Scientist: The target is a MutS_I domain-containing protein from Desulfonema magnum, possibly just one domain of it, and the binder is a nanobody.

Target sequence: MLLTVPPFPVKLVTRYNELKQEAPDCVLLMQVGAFMQVMNDDARAVSEITGLKLQMFGDADDPVVLGGFPKSGMDKYVGRLVRAGRSVAIAPPG

Starting nanobody: QVQLQESGGGLVQAGGSLRLTCALSERTDSLYSMGWFRQPPGKEREFVASLRVSDGSTHYTDSVKGRFTISRDNAENTLYLQMNSLKTEDTAVYYCAAYKRTLGTHGILYPYWGQGTQVTVSS

Which site are we looking at?

Colleague: It takes in target helix residues around L19 and E22 and from D75 to R83, strand residues L28 and V88 to A91, and adjoining loops. All structures and outcomes here are computed, not measured. Numbering runs sequentially along each chain, without an antibody scheme.

Scientist: What does the nanobody mutation Y99->F in CDR3 do?

Colleague: It ranks worse than the start, which remains the incumbent, our best design so far. The ring loses its hydroxyl, but neither design docks reliably, so contacts cannot explain the loss.

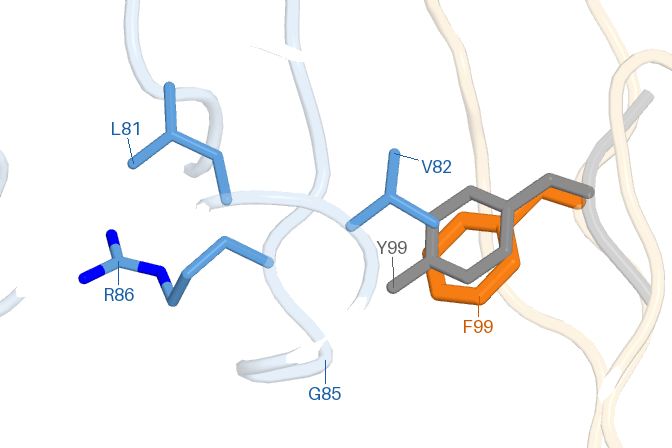
Y99->F is shown near target L81, V82, G85 and R86, with the old side chain gray, the new one orange and target residues blue. In every panel, a dashed line is a polar contact in that particular model; the text counts only contacts that most of the models share.

Scientist: And L109->W, also in CDR3?

Colleague: Computed binding goes down. Tryptophan is much bulkier than leucine, but with the binder's placement still uncertain, the cause is unclear.

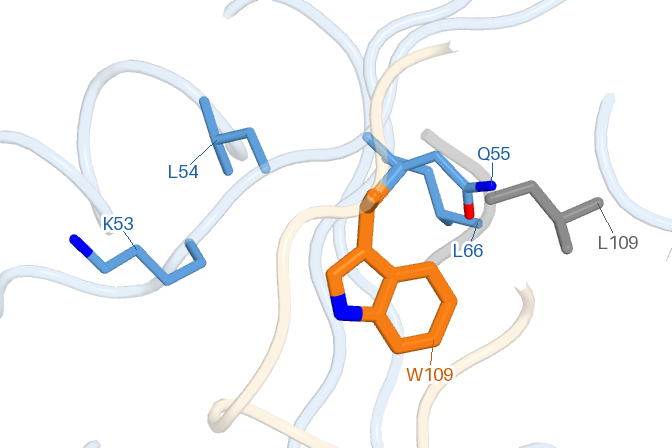
L109->W appears with target K53, L54, Q55 and L66, the old binder laid onto the new pose.

Scientist: What about R52->K in CDR2 with H106->L in CDR3?

Colleague: That is a large predicted gain, and the pair is carried forward. A well-defined complex emerges, with binder K52 forming a salt bridge to target D75 and binder L106 resting against target A91. Charge meets opposite charge and nonpolar meets nonpolar, though neither mutation can be credited alone.

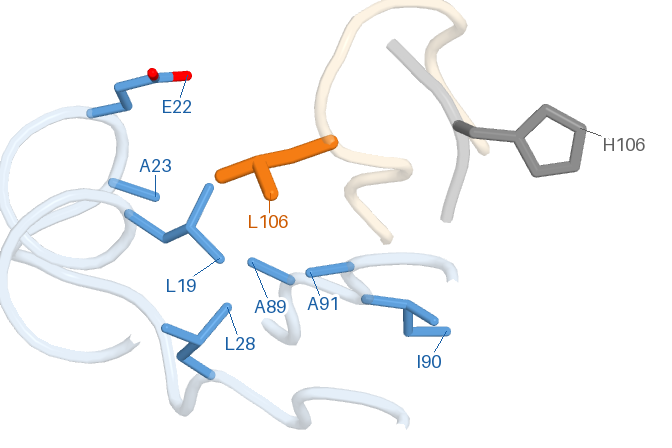
H106->L appears with target L19, L28 and A91, the old binder laid onto the new pose.

Scientist: How does L109->N fare?

Colleague: It ranks far worse. Binder L109 had a main-chain hydrogen bond to the backbone of target V88, and now the docking becomes uncertain. Asparagine could make that bond too, so its polar side chain probably suits these surroundings poorly.

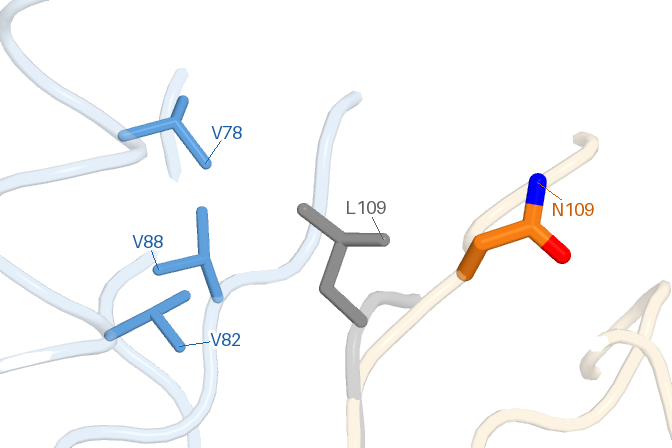
L109->N is shown with target V78, V82 and V88.

Scientist: Suppose we combine Y99->E and L109->I?

Colleague: The pair is computed to be unfavorable. Binder Y99 lay against target V82 and hydrogen-bonded to the backbone of target V82 and R86, whereas glutamate finds no lasting partner. Binder I109 loses the backbone bond and only grazes target V88 and I90. Either change could be responsible.

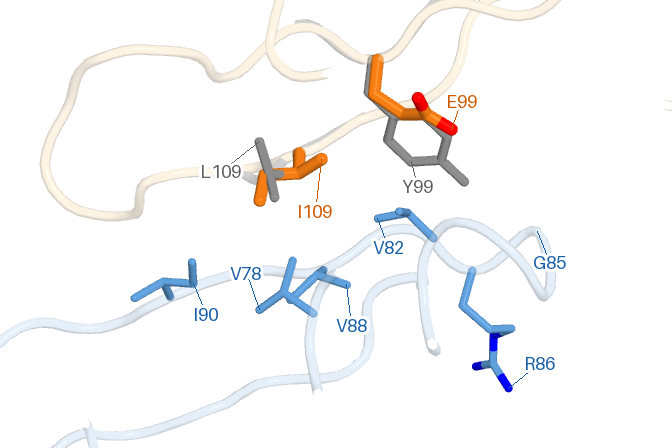
L109->I and Y99->E are shown with target V82, R86, V88 and I90.

Scientist: What happens with S50->R in CDR2, plus L106->P and Y110->L in CDR3?

Colleague: Computed binding drops sharply. Binder S50 and Y110 only brushed target R83 and S87, respectively, while binder L106 met target A91; the variant has no dependable placement. Arginine may repel target R83, and proline may distort the loop.

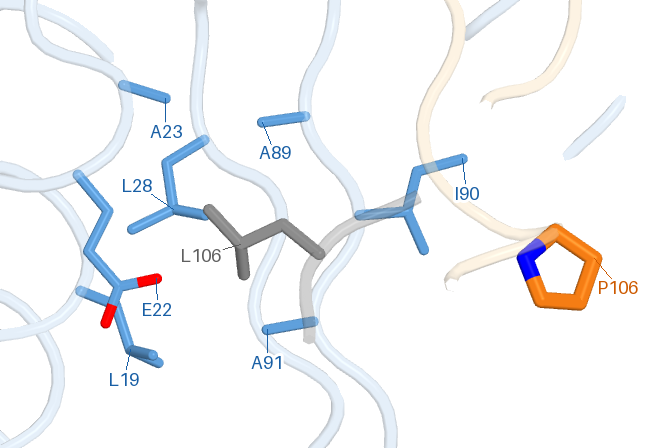
L106->P appears with target L19, L28 and A91, the variant laid onto the earlier design's pose.

Scientist: And H59->L in CDR2 with G107->R in CDR3?

Colleague: They are predicted to be strongly deleterious. Binder L59 still touches target R83 but lacks histidine's hydrogen bond to it. Binder R107 keeps the backbone bond to target I90, while binder Y32 loses contact with target V78. The blame cannot be divided.

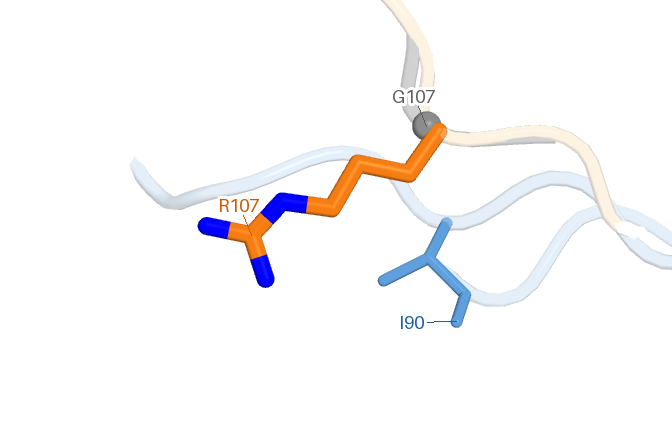
G107->R is shown beside target I90.

Scientist: How about S50->G with the CDR3 mutations I108->V and P111->R?

Colleague: That variant ranks worse. Glycine gives up the faint contact with target R83, and valine, like isoleucine, sits against target A89. Proline rested on target S87; arginine instead hydrogen-bonds with target G85 and S87. Elsewhere, binder Y32 leaves target V78 and binder Y99 loses its bond to target R86, which may outweigh the additions.

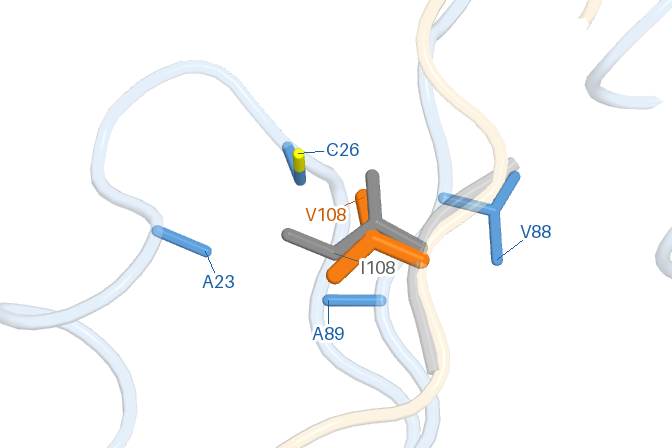
I108->V is shown with target A23, C26, V88 and A89.

Scientist: What does G107->I do alone?

Colleague: Computed binding goes up greatly, making this the incumbent. The backbone bond to target I90 persists, and the neighbors gain nonpolar contacts: binder L106 with target L28, binder I108 with target C26, and binder L109 with target V88. Replacing flexible glycine with a beta-branched residue plausibly holds this segment extended along the target strand.

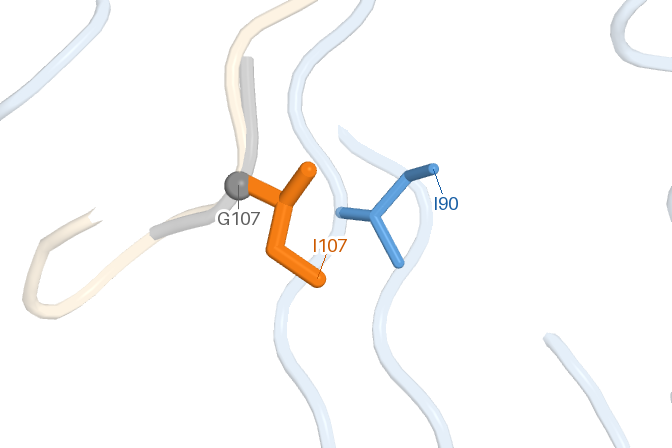
G107->I is shown beside target I90.

Scientist: And H59->E?

Colleague: It is a predicted loss. Histidine lay against target R83 and hydrogen-bonded to it; glutamate makes a salt bridge instead, and binder Y99 gains contact with target G85. Perhaps the charge pair does not repay the lost ring packing and the cost of desolvating a carboxylate.

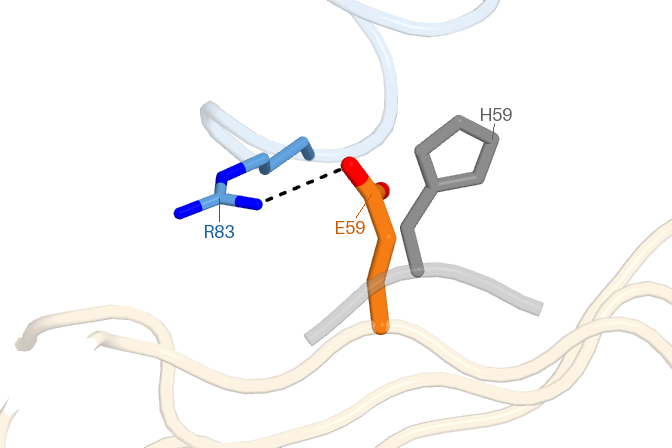
H59->E is shown beside target R83.

Scientist: What of S33->M in CDR1, together with Y99->F and L106->Y?

Colleague: The combination ranks far worse. Methionine meets target V82 more fully than serine did, but phenylalanine lacks the hydroxyl for bonding to the backbone of target V82, G85 and R86. Binder Y106 trades target L28 and A91 for target E22 and A23 and a hydrogen bond to the backbone of target L19. Binder I108 also loses target C26.

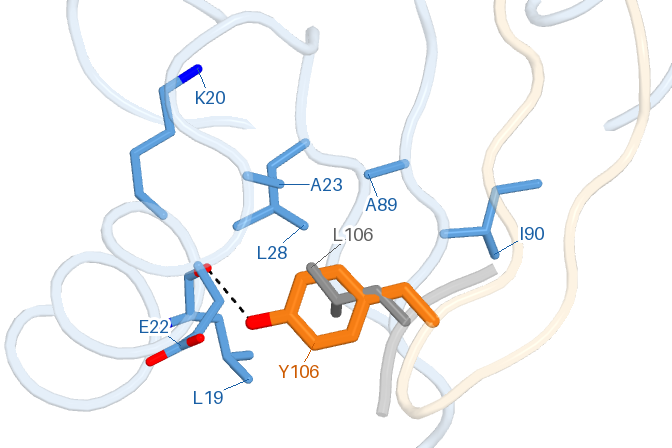
L106->Y is shown with target L19, E22, A23 and L28.

Scientist: How do S50->D and the CDR3 mutations T105->K and Y110->Q fare?

Colleague: They are predicted to be beneficial, and all join the incumbent. Binder D50 turns a glancing contact with target R83 into packing and a salt bridge. Binder K105 keeps threonine's contact with target E22 and adds a salt bridge. Binder Q110, like tyrosine, only skims target S87, and binder L106 loses target L28. The complementary charges are the likely explanation, though no mutation is isolated.

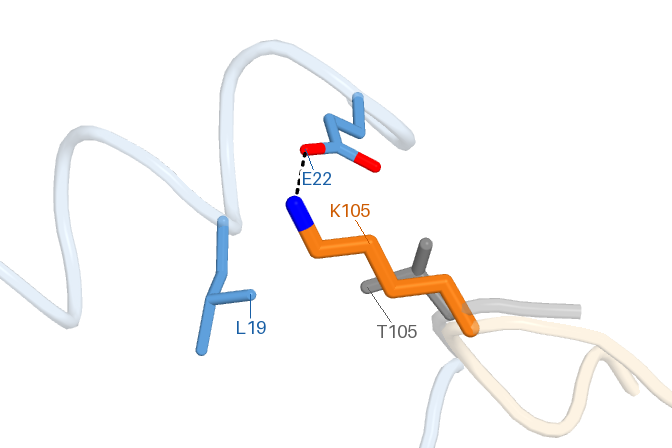
T105->K is shown with target L19 and E22.

Scientist: What about S33->I with I107->L?

Colleague: That brings a large predicted loss. Binder I33 adds packing against target V82, and binder L107 against target I90 while keeping its backbone bond, but binder Y99 stops leaning on target R86. The contacts explain little; extra bulk at binder position 33 or lost beta-branching at 107 might matter.

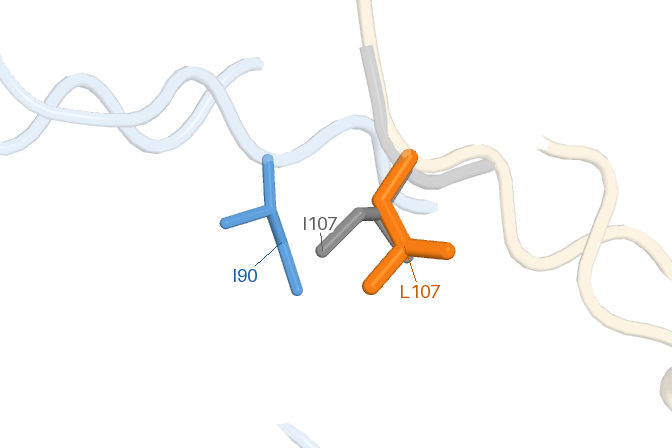
I107->L is shown beside target I90.

Scientist: And Y32->S in CDR1?

Colleague: It is computed to be highly unfavorable. Tyrosine covered target V78, whereas serine holds no stable contact, and binder Y99 loses its packing with target R86. The large ring seems necessary to reach that helix.

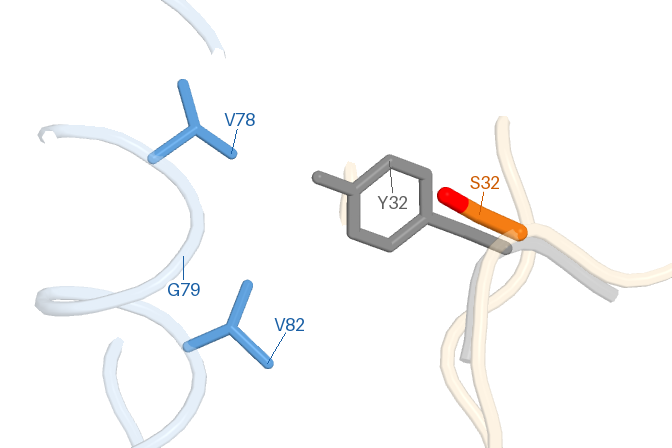
Y32->S is shown with target V78, G79 and V82.

Scientist: What comes of S33->L with Y99->H?

Colleague: Computed binding goes down. Both new side chains contact target V82, but histidine does not reproduce tyrosine's bonds to the target backbone, probably because it is shorter. Binder I108 also loses target C26 and A89, although binder Y32 and K52 gain contacts with target D75.

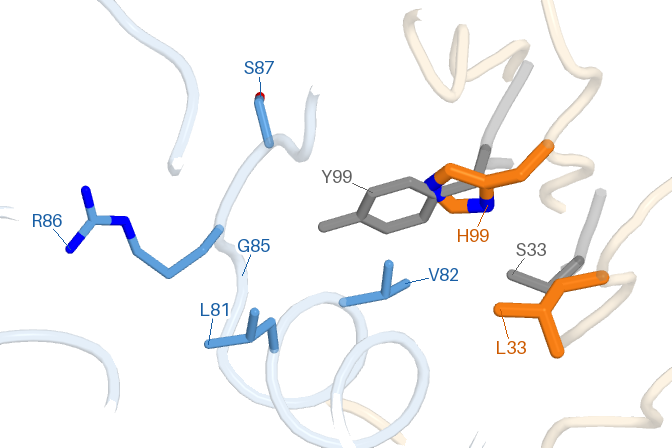
Y99->H and S33->L are shown with target V82, G85 and R86.

Scientist: How does Y32->L with L106->I compare?

Colleague: It ranks far below the incumbent. Binder I106 exchanges target A91 for target L19, E22 and A89. Binder L32 fails to hold target V78, and binder Y99 again loses packing with target R86. This echoes the serine variant, suggesting that hydrophobicity alone cannot replace binder Y32.

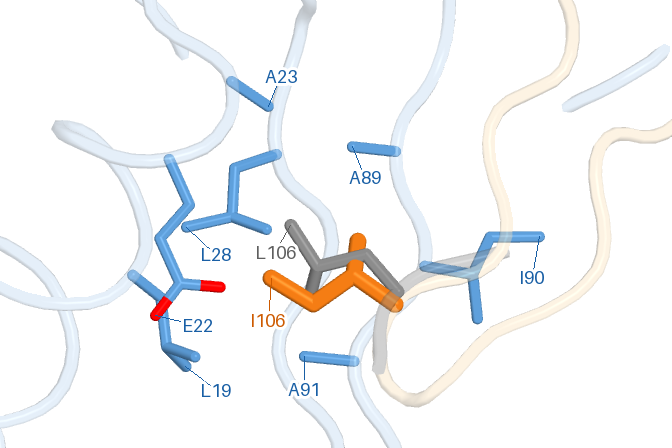
L106->I is shown with target L19, E22, A89 and A91.

Scientist: And L106->P, I107->G and P111->Y together?

Colleague: The predicted loss is large. The old residues engaged target A91, I90 and S87, respectively, and the variant cannot be placed with confidence. Proline followed by glycine may disrupt the strand pairing, though tyrosine could contribute too.

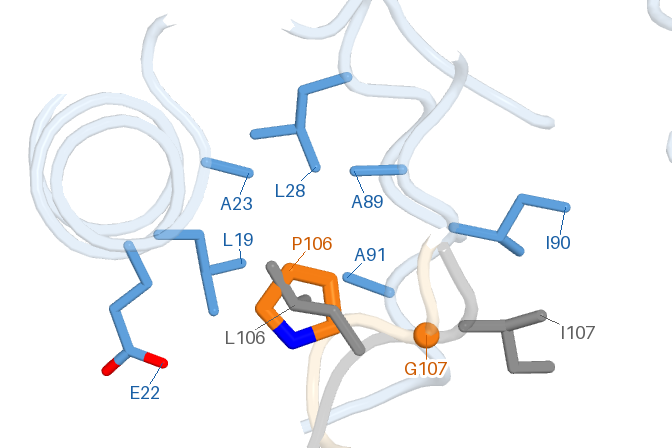
L106->P and I107->G are shown with target L28, A89, I90 and A91.

Scientist: What does I108->Y do?

Colleague: It is predicted to be about neutral, so the incumbent stays. Tyrosine keeps the contact with target A89, loses target C26 and hydrogen-bonds to the backbone of target E22, apparently an even trade.

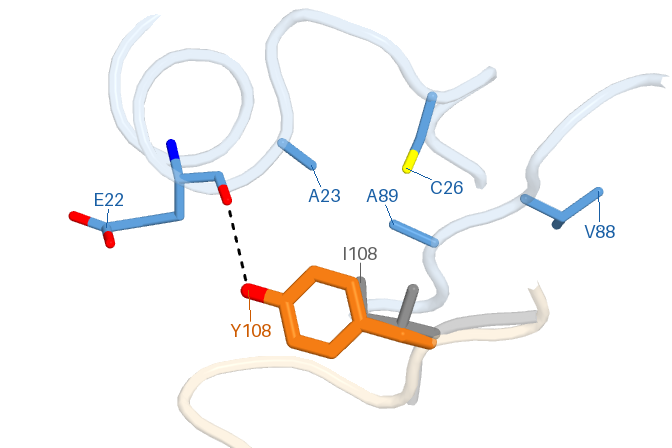
I108->Y is shown with target E22, C26 and A89.

Scientist: Which design is best overall?

Colleague: The one carrying S50->D, R52->K, T105->K, H106->L, G107->I and Y110->Q. It ranks far better than the start, and its interface is confidently predicted.

Final sequence: QVQLQESGGGLVQAGGSLRLTCALSERTDSLYSMGWFRQPPGKEREFVADLKVSDGSTHYTDSVKGRFTISRDNAENTLYLQMNSLKTEDTAVYYCAAYKRTLGKLIILQPYWGQGTQVTVSS

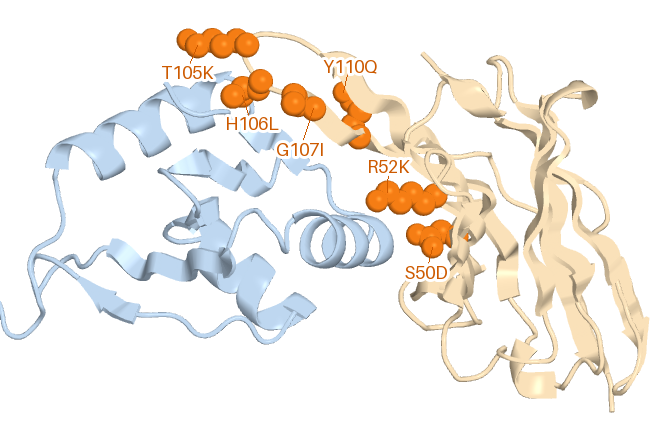
The whole final complex shows the target in pale blue and the binder in pale orange, with side chains that differ from the start as orange spheres.

Scientist: So what does this target want from a binder?

Colleague: The predictions favor a CDR3 that pairs with the target strand, with backbone bonds from binder I107 and L109 to target I90 and V88. Nonpolar side chains suit this stretch: leucine at binder 106 and 109, beta-branched isoleucine at 107, and isoleucine at 108, where tyrosine is also tolerated. They favor tyrosine at binder 32 to cover target V78, and at binder 99 to lie on target V82 while bonding to the nearby backbone.

Around that core they favor complementary charges: binder K52 with target D75, binder K105 with target E22, and binder D50 with target R83, which binder F37, F47 and H59 also contact.

They disfavor replacing either tyrosine, asparagine at binder 109 and glutamate at binder 59. Variants with proline at binder 106 or bulk at binder 33 also rank worse, though always alongside other mutations. An added contact or salt bridge is no assurance of a predicted gain when existing packing or hydrogen bonds are lost with it.